User: The target is 2-amino-4-hydroxy-6-hydroxymethyldihydropteridine pyrophosphokinase from Cellvibrionales, possibly just one domain of it.

Target sequence: MHINNEEKNHVIISVGSNIDPLPNIKKSQEILSLETTFILAADSIETTPVGYLNQANFFNTAFFVSTNLPYEDFNLSLKTIENTMGRKRGPIKAGPRIIDLDIIIWNEYIITEDYYNFEYVSIPVNQIINDMSLVINRIRKNSK

The starting design is a 64-residue minibinder: DEEEEVEELIEKVLELIIELFKNSDEKNKDKVRKIFREFKKAVRNGKANPEALKKFLAKLYSLQ

Modelled complex:
Amino acid sequence: MHINNEEKNHVIISVGSNIDPLPNIKKSQEILSLETTFILAADSIETTPVGYLNQANFFNTAFFVSTNLPYEDFNLSLKTIENTMGRKRGPIKAGPRIIDLDIIIWNEYIITEDYYNFEYVSIPVNQIINDMSLVINRIRKNSK
Amino acid sequence: DEEEEVEELIEKVLELIIELFKNSDEKNKDKVRKIFREFKKAVRNGKANPEALKKFLAKLYSLQ
């Protein structure tokens, strides 16, 4: 099957870049539209780098998409898109980024502490939640 | 060198995929999606040498 009757998973993705950021964010949106139903992008915000001040400011946004892929396959696709847009440079973790694509909300659940810990994540993600009137579980559930 | 050629070819393949997807009817959009999945697999598996990348370009040019 190439397509199910409906795409079943709704995903909010945190997006960041500090190398030619607006063109690269736009390019990532275009690539995602190949394999998802692209629903909406939040407004971009400009943020200063944390911890590594000798690099350009980041632009951060969020994308809302739907997909038939399960979580692990979709996450792998996002990581492959990051690699295709720009190869990782050495082991320096805090260096400049062509594109970061991270899943923050999978269906009704927040799946990472980044949402709670970083305003560059939560501000664009909250814009999508509010604009689409989404009902999201804001308390992380233990799977004990 | 070959590493620079690979990077340039990857960018050309990706730009052509994006352009064709935007400008194609639904039948050709499905063909572009299939080529993109194969291209991502080649990149992921370290098989995106210049010969393979030029074959992807030829497939994409055939859709114009």

What site does it cover?

Model: A mostly helical surface. One stretch of the target, from K27 to E35, mixes charged residues with the hydrophobic I31 and L34. Another, from L76 to T84, offers leucine, isoleucine and small polar side chains, with R87 in a loop beyond it. The binder meets them with its first and second helices. All structures and effects here are computer predictions, with no experiment to confirm them.

User: The binder's I18, in the first helix, rests against the target's K27, E30 and I31. Say we engineer I18M. Is the prediction a gain, a loss or no real change in binding?

Model: A predicted loss. Methionine reaches the same residues, so the contacts don't explain the drop. The starting design stays the best so far.

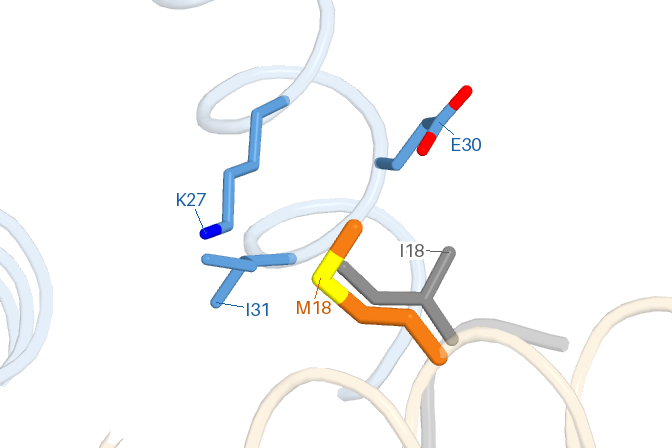
I18M beside the target's K27, E30 and I31, with the old side chain gray, the new one orange and the target's residues blue. Throughout, dashed lines are the polar contacts of just the one model drawn; only those that persist from model to model count as bonds in the text.

User: K22, in the same helix, forms a salt bridge with the target's E30. Assume K22I is introduced. Is binding predicted to drop?

Model: Yes, it is predicted to drop, so lysine stays. Isoleucine still touches E30, and the binder's E7 picks up a contact with the target's R87. The likely cost is the lost charge pair, since a hydrocarbon side chain cannot balance a carboxylate.

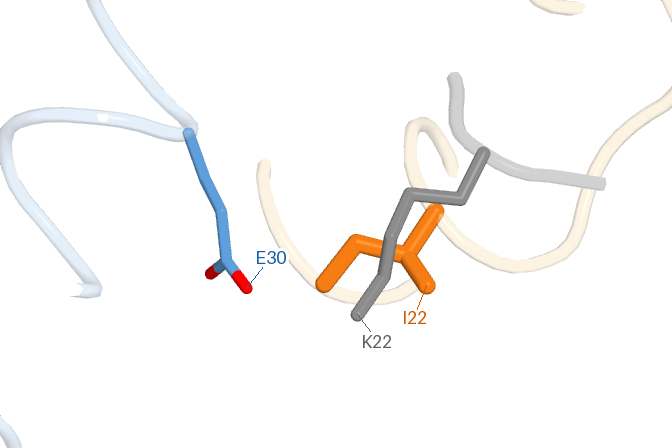
K22I with the target's E30.

User: F36, in the binder's second helix, lies against the target's I31, L34 and E35. What's the predicted binding outcome of F36R?

Model: A large reduction, and the swap is dropped. The complex can no longer be modelled with confidence, so there are no new contacts to trust. Arginine might seem a partner for E35, but putting a charge against I31 and L34 probably costs too much.

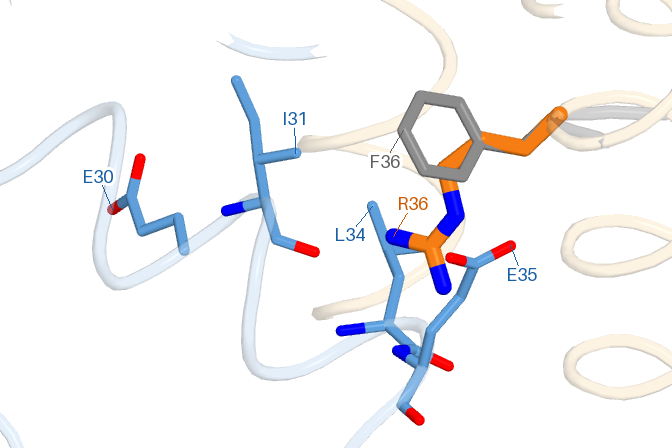
F36R laid onto the earlier design's pose, with the target's E30, I31, L34 and E35.

User: Back to the binder's I18, next to the target's K27, E30 and I31. Could I18Y give a tighter predicted hold?

Model: No, a much looser one, with no reliable placement of the binder. A broad, rigid ring may not fit the space that isoleucine fills. The starting design still leads.

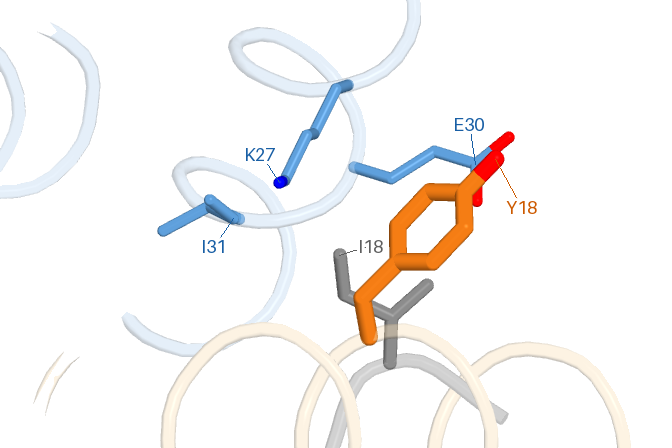
I18Y with the target's K27, E30 and I31.

User: R44, in the second helix, touches the target's L76. Say we put in R44Q. Gain, loss or no real change in predicted binding?

Model: A gain. Glutamine keeps the L76 contact and also settles against the target's T80, forming a hydrogen bond with it. A shorter, neutral amide seems better matched to this uncharged patch, where arginine had no salt bridge to make. The R44Q design becomes the best so far, and the next swap builds on it.

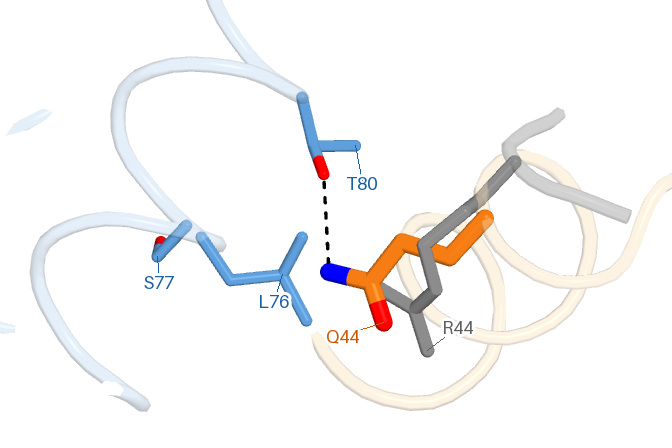
R44Q with the target's L76, S77 and T80.

User: In that design, the binder's F36 sits against the target's I31 and L34. Assume F36E is introduced. Is binding predicted to drop?

Model: Yes, sharply, and the binder's position becomes uncertain, so the swap is discarded. Both charges have now fared badly here, which suggests that the hydrophobic patch needs a nonpolar surface over it. Glutamate may also be repelled by the target's E35.

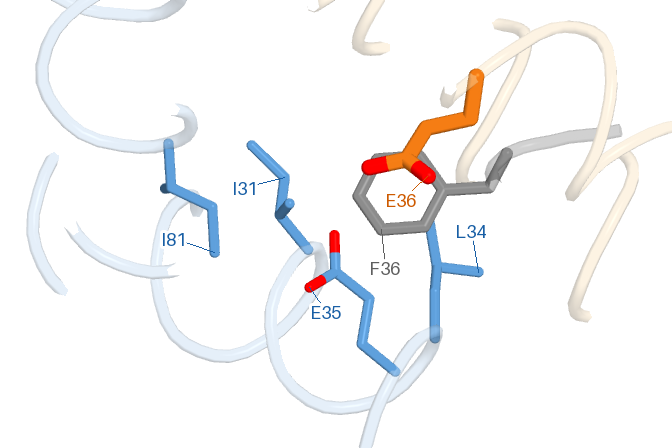
F36E with the target's I31, L34, E35 and I81.

User: R33, also in the second helix, donates a hydrogen bond to the backbone of the target's L34. What's the predicted outcome of R33D?

Model: A large reduction, with no dependable model of the complex, so arginine stays. Aspartate is short and brings negative charge near a backbone carbonyl and the target's acidic E35. Either feature could be responsible.

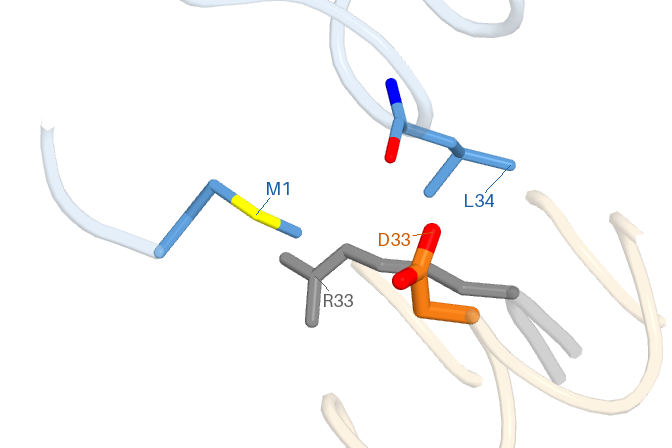
R33D with the target's M1 and L34.

User: Take that same R33, with its bond to the target's L34 backbone. Could R33K tighten the predicted hold?

Model: No, the predicted hold stays similar. Lysine leans on L34 without making the hydrogen bond, so the bond itself looks dispensable. What arginine and lysine share, and aspartate lacks, is a long side chain with a positive tip. The R44Q design remains the best so far.

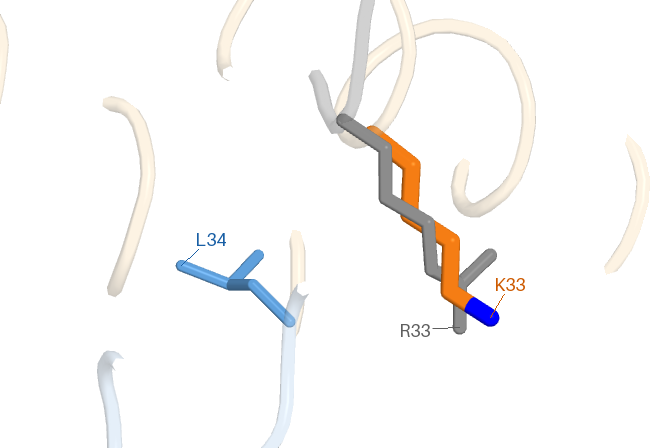
R33K with the target's L34.

User: Say we engineer F36Y, where the binder's phenylalanine covers the target's I31 and L34. Is the prediction a gain, a loss or no real change?

Model: A large gain. Tyrosine keeps those contacts and also meets the target's E35, forming a hydrogen bond with it. The binder's R33 loses its bond to the L34 backbone. Tyrosine probably suits this spot because its ring covers the hydrophobic patch while its hydroxyl serves the polar edge. R44Q/F36Y is now the best design so far.

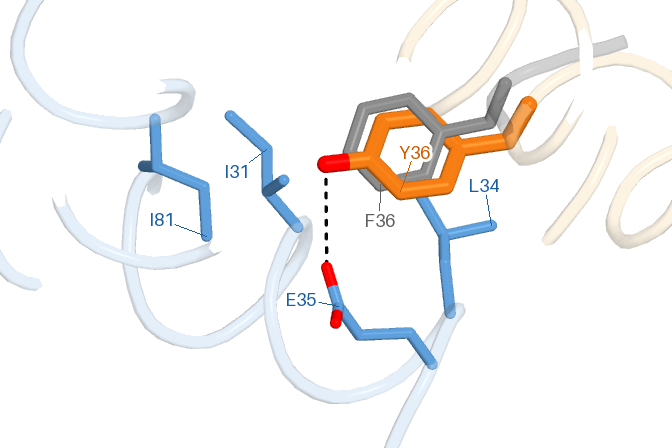
F36Y with the target's I31, L34, E35 and I81.

User: V43, in the second helix, touches the target's T80 and T84. Assume V43Y is added. Is binding predicted to drop?

Model: No, it's predicted to rise. Tyrosine stays against both threonines and extends to the target's N83. The likely benefit is a broader contact along this helix than little valine can make. The swap is carried forward, making R44Q/F36Y/V43Y the best design so far.

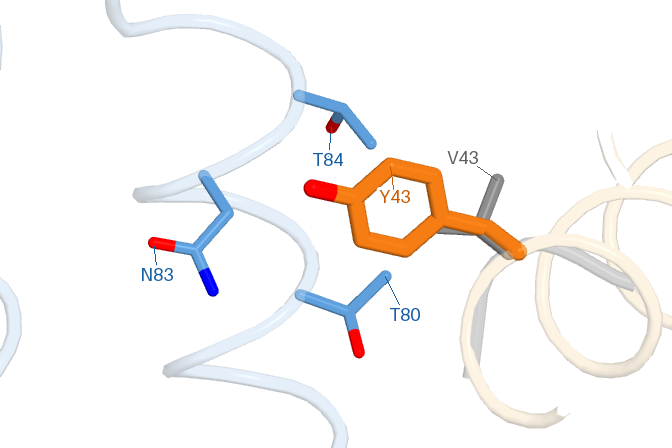
V43Y with the target's T80, N83 and T84.

User: The binder's new Y43 spans the target's T80, N83 and T84. What's the predicted binding outcome of Y43D?

Model: A large reduction, so tyrosine stays. Aspartate does form a hydrogen bond with T84 and a salt bridge with the target's R87. But the ring's packing is gone, the binder's I10 comes away from T84, and its Q44 leaves the target's L76. The new polar links apparently cannot repay that loss of close fit.

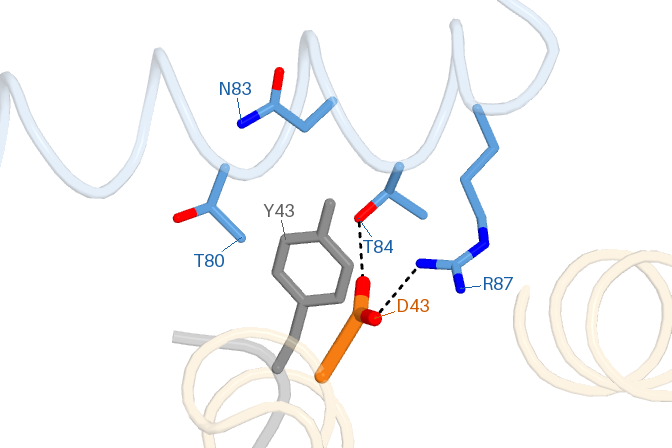
Y43D with the target's T80, N83, T84 and R87.

User: F39, in the second helix, also presses against the target's T84. Could F39R give a tighter predicted hold?

Model: No, a far looser one, and the model cannot settle where the binder sits. Arginine probably brings charge into a place that needs nonpolar packing, and losing the ring might also unsettle the binder's own core. Phenylalanine is kept.

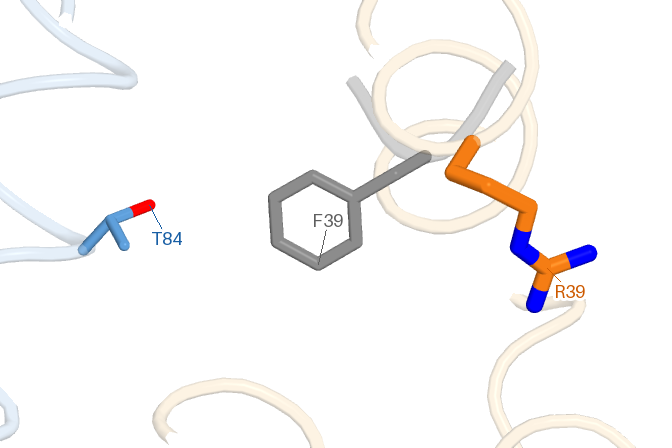
F39R with the target's T84.

User: The binder's I18 still lies against the target's K27, E30 and I31. Say we engineer I18R. Predicted gain, loss or no real change?

Model: No real change. Arginine keeps those contacts and forms a salt bridge with E30, but it sits near the like-charged K27, and the binder's K22 loses its own bridge to E30. These effects may cancel. The new bridge could also be why arginine is tolerated where methionine and tyrosine are not, though those were tried in the starting design. Isoleucine stays.

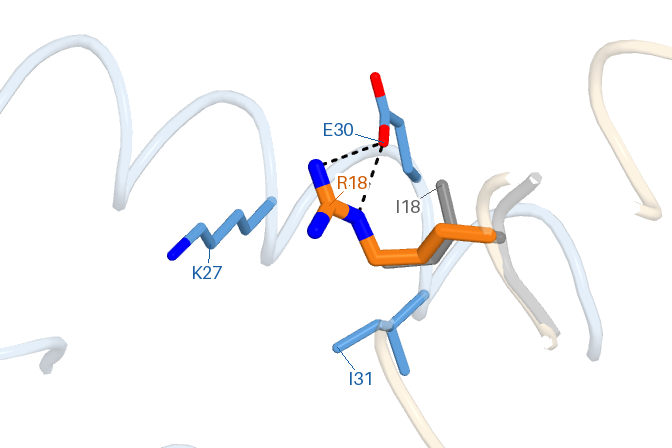
I18R with the target's K27, E30 and I31.

User: I10, in the first helix, rests on the target's T84. Assume I10A is introduced. Is binding predicted to drop?

Model: Yes, steeply, so the swap is not kept. Alanine only grazes T84. The binder's K40 also loses its packing against the target's S77, and its Y43 loses the target's N83. A new salt bridge from the binder's E15 to the target's K27 does not make up for this. Isoleucine's bulk seems to help seat the neighbouring helix too.

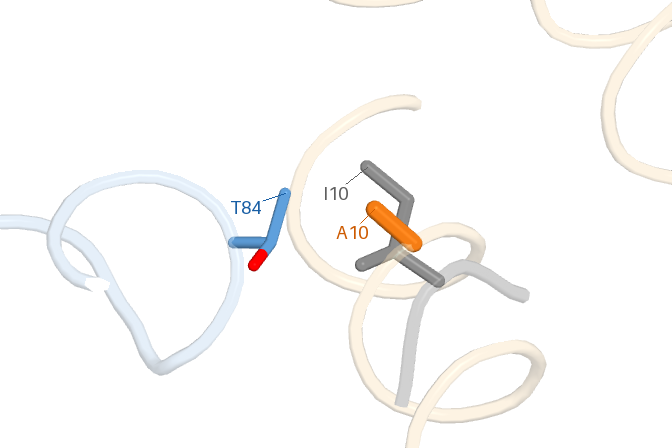
I10A with the target's T84.

User: Next door, the binder's E11 has no consistent contact with the target. What's the predicted outcome of E11D?

Model: No meaningful shift. Aspartate just brushes the target's T84. Shortening a side chain that contributes little to the interface probably changes little, and the best design so far keeps E11.

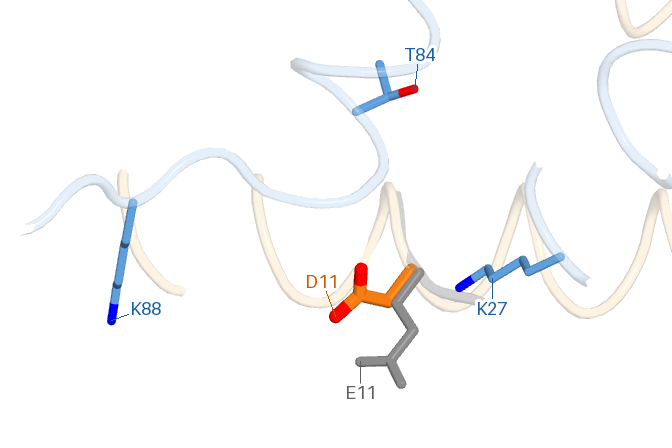
E11D with the target's K27, T84 and K88.

User: F21, in the first helix, lies against the target's L34. Could F21Y tighten the predicted hold?

Model: No, it stays similar, and F21 is retained. Tyrosine makes the same contact with L34. Unlike at binder position 36, the added hydroxyl finds no hydrogen-bond partner on the target, which may be why it brings nothing.

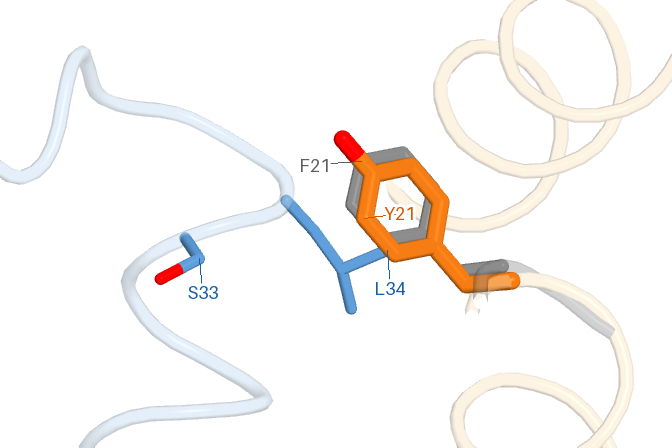
F21Y with the target's S33 and L34.

User: Say we engineer E11N, where the binder's glutamate makes no lasting contact with the target. Predicted gain, loss or no real change?

Model: No real change. Asparagine makes only a glancing contact with the target's K27. With aspartate also tolerated, neither the length nor the charge of this peripheral residue seems to matter much. Glutamate stays.

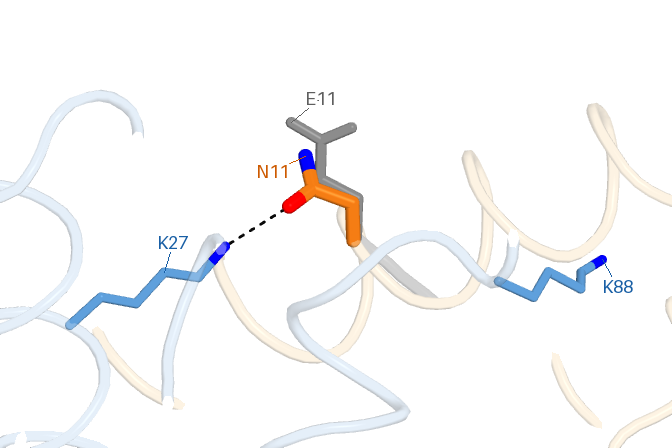
E11N with the target's K27 and K88.

User: Which design comes out best overall?

Model: The one carrying F36Y/V43Y/R44Q, all in the second helix. It is predicted to bind far better than the start, with a confidently modelled interface.

Its sequence is: DEEEEVEELIEKVLELIIELFKNSDEKNKDKVRKIYREFKKAYQNGKANPEALKKFLAKLYSLQ

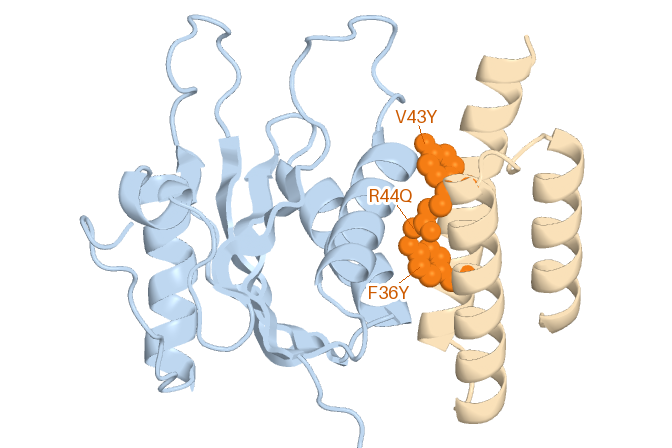
The whole final complex, with the target pale blue, the binder pale orange and the side chains that differ from the start as orange spheres.

User: So what does this target want from a binder?

Model: The predictions favor close packing over two patches, with polar partners around them. At the target's I31 and L34, they favor an aromatic ring at binder position 36, with tyrosine the best tried. Y36 still touches the target's E35 in the final model, though their hydrogen bond no longer appears. The binder's L14, I17, I18 and F21 complete that cover, and position 21 accepts either ring tried.

At the target's T80 and T84, the predictions favor substantial uncharged side chains: the binder's I10, F39 and Y43, with Q44 supplying a hydrogen bond to T80. Around the edges, the binder's K22 pairs with the target's E30, and position 33 prefers a long, positive residue. The binder's K40 links to the target's E35 and S77, though it was never varied. Position 11 looks forgiving.

The predictions disfavor either charge at binder position 36, arginine at 39, aspartate at 33 or 43, methionine or tyrosine at 18, isoleucine at 22 and alanine at 10. On this surface, a new salt bridge is not expected to make up for lost packing.